User: The target is a BLUF domain-containing protein from an unclassified Polynucleobacter.

Target sequence: MALQTTHPSSGPVGDTELVSLSYVSELKQPLETLELMQLVDLAIARNISLNITGVLSCEGNRFCQIIEGPAAAIETLWSSIKNDQRHYNIFTLGTKKIKQRAFANWSMRLIDSKKMATFNPKLKNGD

Starting nanobody, numbered sequentially along the chain: QVQLQESGGGLVQPGGSLRLSCAASGTTVSAKYMGWYRQAPGKERELVASISSRGHTMYAESVEGRFTISRDNVKNTLYLQMNSLKPEDTAMYYCRDFTTKSWGQGTQVTVSS

This is the structural model for those sequences.
């Protein structure tokens, strides 16, 4: 058994570096209210365990998130997001180093798209 | 057969408090996605608060910090504690079980000076 649980290329400094990642995508199917609640509920639980905070918006088929956290955790979560079959046409602004969180009180919070644009105007490009 | 019965509405002055109850039968409130909606005259029904199967809560921005959703599994009842009520909170309030897509009949909340 090759149980390799360490990530040798991501020393403690890299793992604790605070980053932010933003993306927009298109859902293959509109989410019903229950599906959106389930998505947010799972995101809250995952983000608590990963020390990730953020916001999301979902209006019509347009889906958008801003997530913040340790660089290693954000990279792992982003890989999962890219492979999620519920959406496509994923556009990211990439990962940016940050000095402090914008959403420190929210493991994940659903907001409308107007409020999302106040945090990052470039996310309107998904219109 | 699933039935949801709301109660606890009434007339209250601005700044006052009410606790709404939703008694469930034919289903349980535990470990389910449940919520409270409201509908003001001439407006569409809007989600006010929800509680997930894991107990995570969400609130509309207009009520966050003032309203609290909870449930009592022994009494099989969903609650909405409403504090610091404002005239714009005036509406018919409905309980919803998202799994069965069931609605209650509603309870009126009126906040007037």
């Amino acid at each position: 058994m090759a149980l390799q649980t360490t990530h040798p290329s991501s020393g403690p400094v890299g793992d604790t570096e605070l980053v932010s990642l933003s993306y927009v995508s298109e859902l293959k199917q509109p989410l019903e209210t229950l599906e959106l609640m389930q998505l947010v509920d799972l995101a809250i639980a995952r983000n608590i365990s990963l020390n990730i905070t953020g916001v999301l918006s979902c209006e019509g088929n347009r889906f958008c998130q801003i997530i913040e956290g340790p660089a290693a955790a954000i990279e792992t979560l982003w890989s999962s997001i890219k492979n999620d079959q519920r959406h496509y046409n994923i556009f990211t602004l990439g990962t940016k180093k940050i000095k402090q969180r914008a959403f420190a009180n929210w493991s994940m919070r659903l907001i409308d798209s107007k409020k999302m644009a106040t945090f990052n105007p470039k996310l309107k490009n998904g219109d | 057969q699933v039935q949801l019965q709301e109660s606890g509405g009434g007339l209250v002055q601005p700044g006052g408090s009410l606790r709404l109850s939703c008694a469930a039968s034919g289903t349980t409130v535990s470990a389910k996605y449940m919520g409270w909606y409201r509908q003001a005259p001439g407006k569409e029904r809007e989600l006010v608060a929800s509680i997930s199967s894991r107990g995570h809560t969400m609130y509309a921005e207009s009520v966050e910090g003032r309203f609290t959703i909870s449930r009592d599994n022994v009494k099989n009842t969903l609650y909405l504690q409403m504090n610091s009520l404002k005239p714009e909170d005036t509406a018919m309030y409905y309980c919803r079980d998202f799994t069965t897509k069931s609605w209650g009949q509603g309870t009126q909340v009126t906040v007037s000076s």

Reply: All structures and binding changes here are computed predictions, not lab measurements.

User: Does mutating the binder's methionine 58 to leucine leave binding unchanged?

Reply: No, predicted binding goes down, so the starting design remains the running best. Met58, in CDR2, lies against the target's Met37 and Val40, while the leucine mutant has no reliable placement on the target. Leucine is also hydrophobic, but its shorter, branched shape may fit less well.

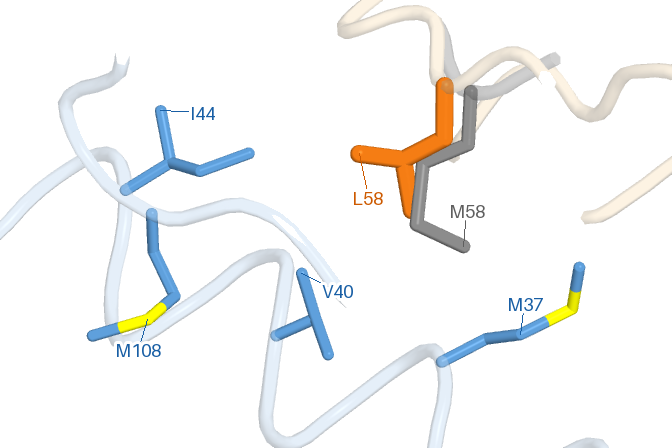
Methionine 58 to leucine near the target's Met37, Val40, Ile44 and Met108, with the old side chain gray, the new one orange and target residues blue. Throughout, dashed lines are the polar contacts of just the one model drawn; the text goes by what most predictions agree on, which may be fewer bonds.

User: Should I expect methionine 58 to phenylalanine to boost binding?

Reply: Yes, a boost is predicted, and this mutant becomes the running best. The side chain trades the target's Met37 and Val40 for Leu110, in a loop. A flat ring probably offers that leucine a broader, more rigid surface than methionine can.

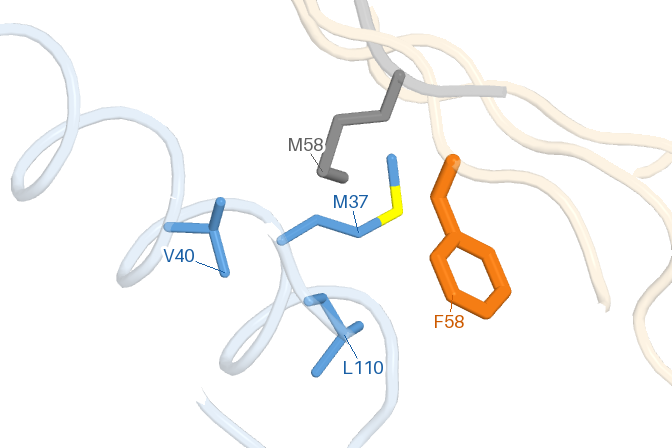
Methionine 58 to phenylalanine, with the target's Met37, Val40 and Leu110.

User: Suppose phenylalanine 58 to histidine were present. Would the nanobody become a poorer binder?

Reply: No, it is predicted to be about as good as before, and Phe58 stays. Histidine keeps the contact with the target's Leu110 and adds a hydrogen bond to its backbone. That bond brings no net gain, which suggests that the ring is what matters.

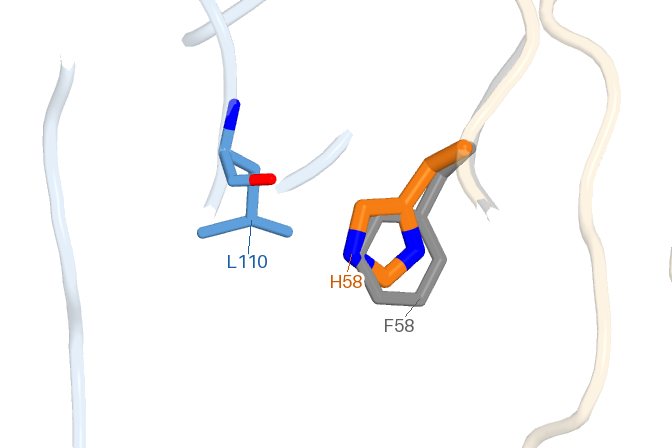
Phenylalanine 58 to histidine, beside the target's Leu110.

User: Does the phenylalanine 98 to leucine mutant lose or gain affinity relative to the running best?

Reply: Neither, by prediction, so Phe98 is kept. This CDR3 residue covers the target's helical Thr33, Leu34 and Met37, whereas leucine reaches only Thr33. A smaller hydrophobic side chain seems sufficient in this design.

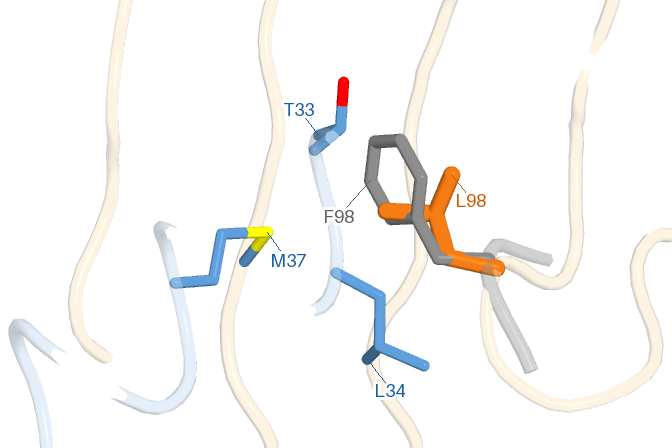
Phenylalanine 98 to leucine, with the target's Thr33, Leu34 and Met37.

User: If the serine 52 to tyrosine mutant were built, would it beat the running best?

Reply: Probably not; they are predicted to be even, and Ser52 stays. In CDR2, serine's hydrogen bond to the target's Asp41 gives way to a ring resting on Met37, Val40 and Asp41. The binder's Ser50 loses touch with Met37, while its Lys101 gains a salt bridge to the target's Glu32. These exchanges may cancel out.

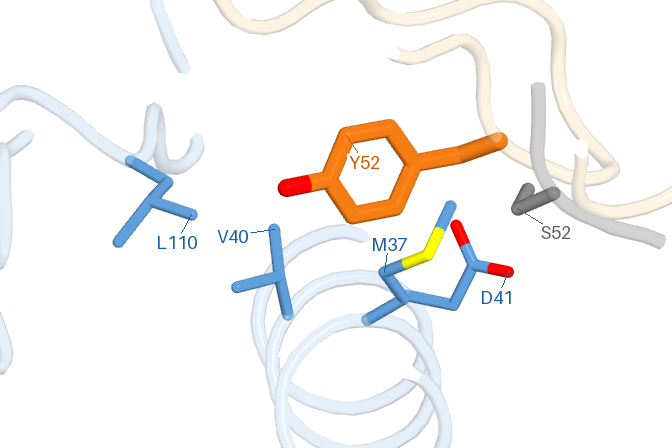
Serine 52 to tyrosine, with the target's Met37, Val40, Asp41 and Leu110.

User: Do serine 52 to glycine and arginine 54 to lysine together leave binding unchanged?

Reply: Yes, predicted binding is essentially unchanged, and neither is adopted. Gly52 gives up the hydrogen bond to the target's Asp41 and just grazes Met37. Lys54, also in CDR2, only brushes Asp41, which arginine leans on. Possibly in compensation, the binder's Phe58 reaches the target's Ile111, and its Glu61 trades a like-charge encounter with the target's Asp112 for a packing contact.

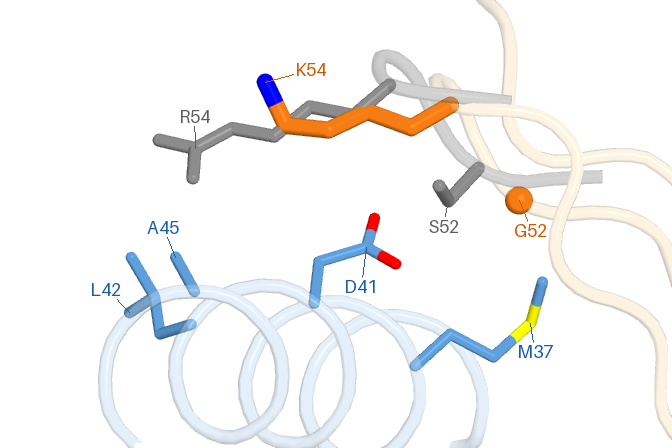
Serine 52 to glycine and arginine 54 to lysine, with the target's Met37, Asp41, Leu42 and Ala45.

User: Should I expect phenylalanine 58 to arginine to improve binding?

Reply: No, expect a steep decline in modelled binding, so Phe58 stays. The ring's contact with the target's Leu110 is replaced by no dependable arrangement at all. A long, charged side chain is probably ill suited to this largely hydrophobic patch.

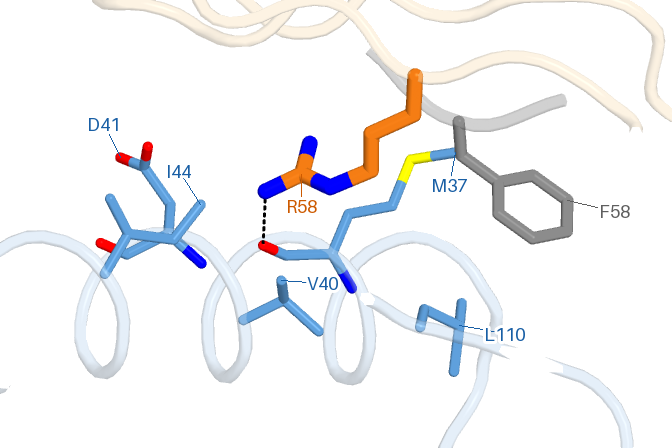
Phenylalanine 58 to arginine, with the target's Met37, Val40, Asp41, Ile44 and Leu110.

User: Suppose arginine 54 to serine were present. Would binding be poorer?

Reply: No, it is computed to be about the same, and Arg54 remains. Serine hardly reaches the target's Asp41, where arginine rests, but the binder's Phe58 picks up the target's Ile111 and its Glu61 gains a backbone hydrogen bond with Asp112. A positive charge at 54 appears dispensable here, despite the acidic neighbor.

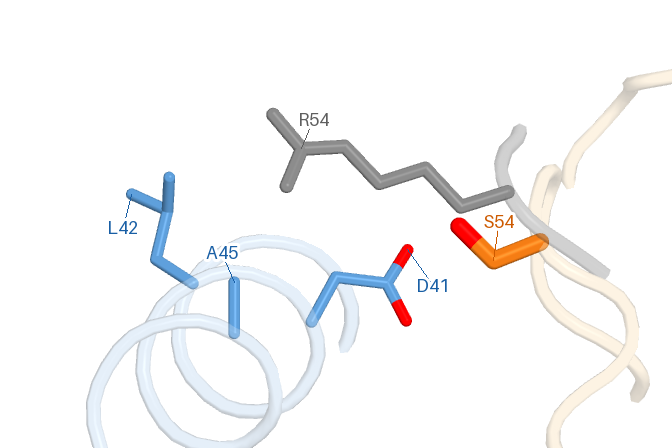
Arginine 54 to serine, with the target's Asp41, Leu42 and Ala45.

User: With tyrosine 33 to phenylalanine and arginine 54 to phenylalanine, is affinity lost or gained?

Reply: Much of the predicted affinity is lost, and both mutations are dropped. Tyr33, in CDR1, sits against the target's Leu34, Met37 and Gln38 and hydrogen bonds to Asp41, which Arg54 also touches. The mutant finds no convincing position. Losing tyrosine's hydroxyl could be responsible, but so could putting a nonpolar ring at 54 beside the aspartate.

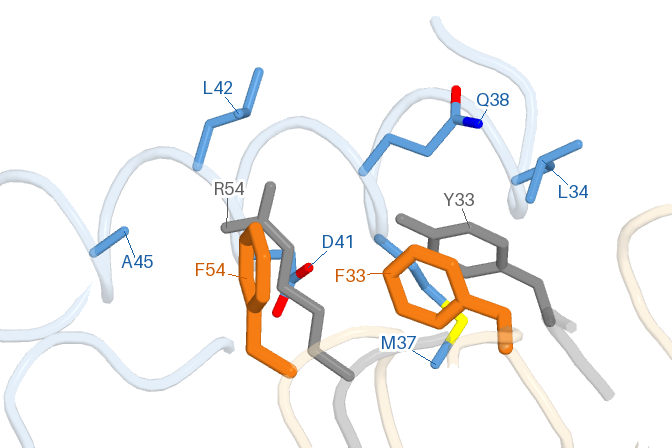
Tyrosine 33 and arginine 54, each to phenylalanine, with the target's Leu34, Met37, Gln38, Asp41, Leu42 and Ala45.

User: Would a histidine 56 to leucine mutant beat the running best?

Reply: Probably not; it is predicted to fall far short, so His56 stays. This CDR2 residue lies against the target's Ile44, and with leucine the complex cannot be modelled reliably. Leucine might seem a natural partner for isoleucine, but the target's Asp41 is also close and may call for a polar neighbor.

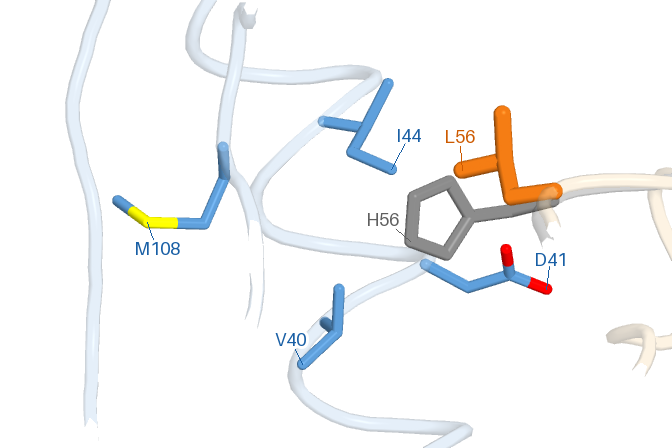
Histidine 56 to leucine, laid onto the earlier design's pose, with the target's Val40, Asp41, Ile44 and Met108.

User: Do arginine 54 to lysine and histidine 56 to asparagine together leave binding unchanged?

Reply: No, predicted binding goes up, and this mutant is the new running best. Lys54 rests on the target's Asp41 as arginine does. Asn56 keeps the Ile44 contact and adds a hydrogen bond to Asp41, for which its amide is a good donor. That bond is a plausible explanation, though neither mutation is seen alone.

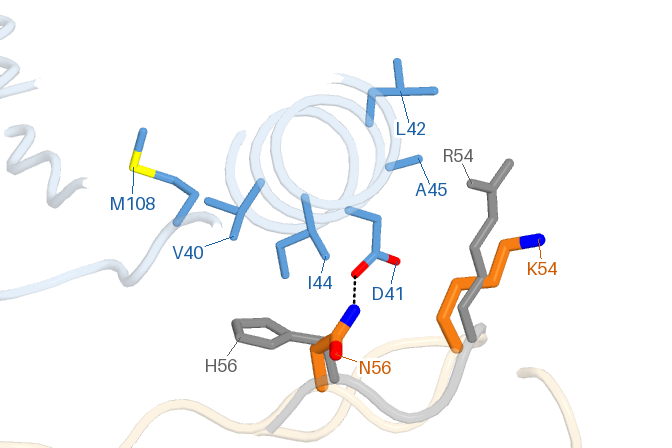
Arginine 54 to lysine and histidine 56 to asparagine, with the target's Val40, Asp41, Leu42, Ile44, Ala45 and Met108.

User: Should I expect a boost from lysine 54 to arginine with phenylalanine 98 to leucine?

Reply: No, a decline is predicted, so Lys54 and Phe98 stay. Either residue at 54 touches the target's Asp41, but Leu98 keeps only Met37, losing Thr33 and Leu34. The thinner coverage may hurt, yet leucine alone is tolerated in the earlier design, so the cause could also be arginine or the combination.

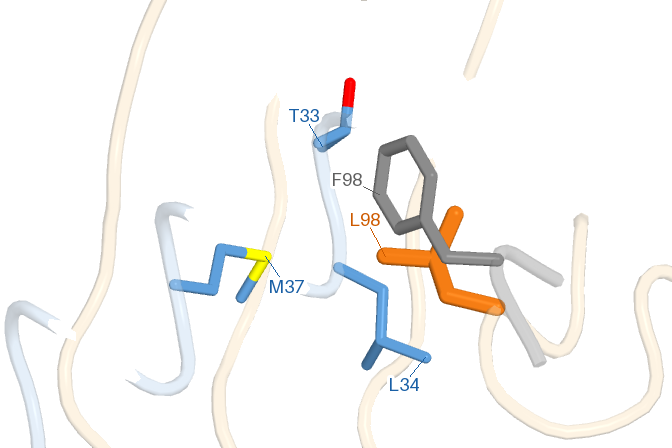
Phenylalanine 98 to leucine, with the target's Thr33, Leu34 and Met37.

User: Suppose serine 50 to lysine and lysine 54 to tyrosine were present. Would this be a poorer binder?

Reply: Yes, a poorer one by prediction, and neither is kept. Lys50, in CDR2, retains serine's contact with the target's Met37 and adds Thr33, while Tyr54 still meets Asp41. These contacts do not explain the decline, though a charge beside methionine or a bulky ring beside aspartate may be unfavorable.

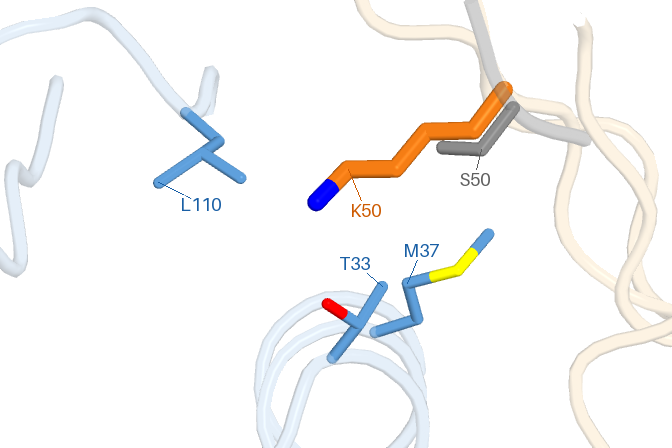
Serine 50 to lysine, with the target's Thr33, Met37 and Leu110.

User: Does combining tyrosine 33 to phenylalanine with serine 53 to methionine lose or gain affinity?

Reply: It loses a great deal of predicted affinity, leaving the running best as it is. No trustworthy complex emerges. Phe33 cannot make tyrosine's hydrogen bond to the target's Asp41, and Met53 adds bulk in CDR2 where serine only skims that aspartate. Phe33 now features in two large declines, which points toward the hydroxyl without isolating it.

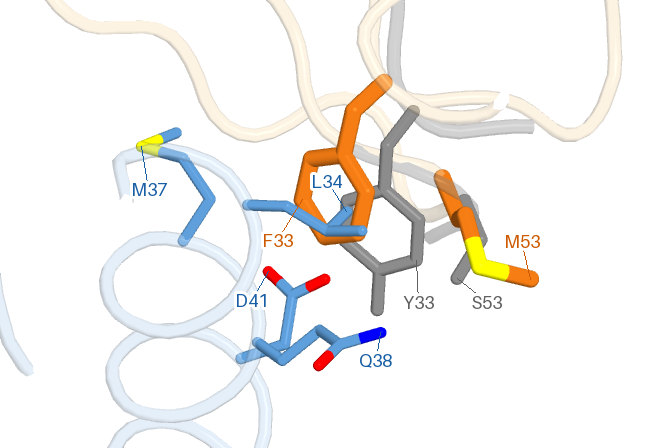
Tyrosine 33 to phenylalanine and serine 53 to methionine, with the target's Leu34, Met37, Gln38 and Asp41.

User: Would a mutant with tyrosine 33 to valine and asparagine 56 to arginine beat the running best?

Reply: Probably not; it is modelled as far weaker, and both mutations are discarded. The binder has no well-defined placement. Valine lacks the ring that covers the target's Leu34, Met37 and Gln38, as well as the hydroxyl for Asp41. Arginine may be too long for asparagine's spot by Asp41 and Ile44. Either could account for the loss.

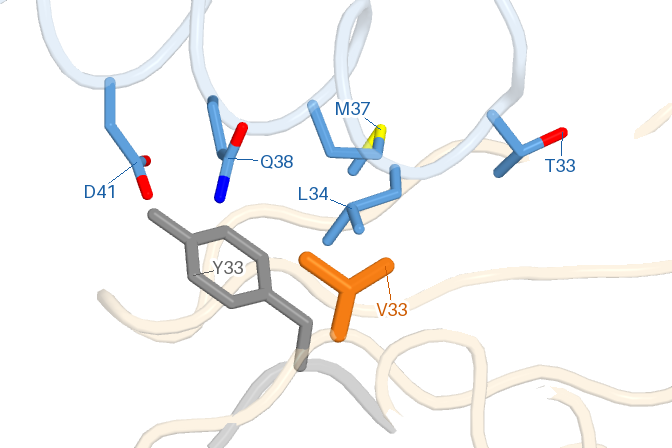
Tyrosine 33 to valine, with the target's Thr33, Leu34, Met37, Gln38 and Asp41.

User: Does tyrosine 59 to tryptophan leave binding unchanged?

Reply: No, predicted binding rises, and this mutant becomes the running best. Tyr59, in CDR2, has no consistent target contact, whereas tryptophan lies against Arg109 in a target loop. Its broad ring is well suited to an arginine side chain. The binder's Phe58 also gains Met37 and Val40, and Tyr33 adds packing against Asp41, while Ser50 leaves Met37. Some of the benefit may come from this resettling.

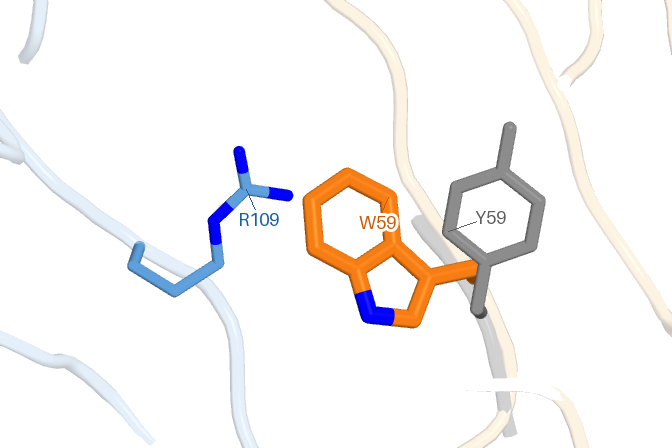
Tyrosine 59 to tryptophan, beside the target's Arg109.

User: Which design is best overall?

Reply: The one carrying arginine 54 to lysine, histidine 56 to asparagine, methionine 58 to phenylalanine and tyrosine 59 to tryptophan. It is predicted to bind far better than the start, although its modelled interface is only moderately confident.

Final sequence: QVQLQESGGGLVQPGGSLRLSCAASGTTVSAKYMGWYRQAPGKERELVASISSKGNTFWAESVEGRFTISRDNVKNTLYLQMNSLKPEDTAMYYCRDFTTKSWGQGTQVTVSS

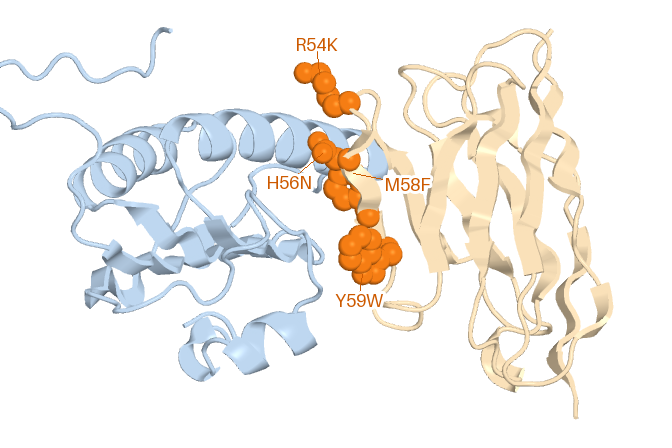
The whole final complex, with the target pale blue, the binder pale orange and side chains that differ from the start as orange spheres.

User: What does this target want from a binder?

Reply: The predictions favor hydrogen bond donors around the target's Asp41 and aromatic rings on the surrounding surface. The binder's Tyr33, Ser52 and Asn56 supply the donors, with Tyr33 also covering Leu34, Met37 and Gln38, and Asn56 touching Ile44. A ring suits binder position 58, where phenylalanine spans the target's Met37, Val40 and Leu110. Tryptophan at 59 reaches Arg109, and Phe98 covers Thr33 and Met37.

Binder positions 52 and 54 look more forgiving, though Lys54 belongs to an improving pair and both mutants with a ring at 54 fare worse. The predictions argue against leucine or arginine at 58 and leucine at 56. They also discourage replacing Tyr33, introducing Lys50, Met53 or Arg56, or combining Arg54 with Leu98, although that evidence comes entirely from double mutants.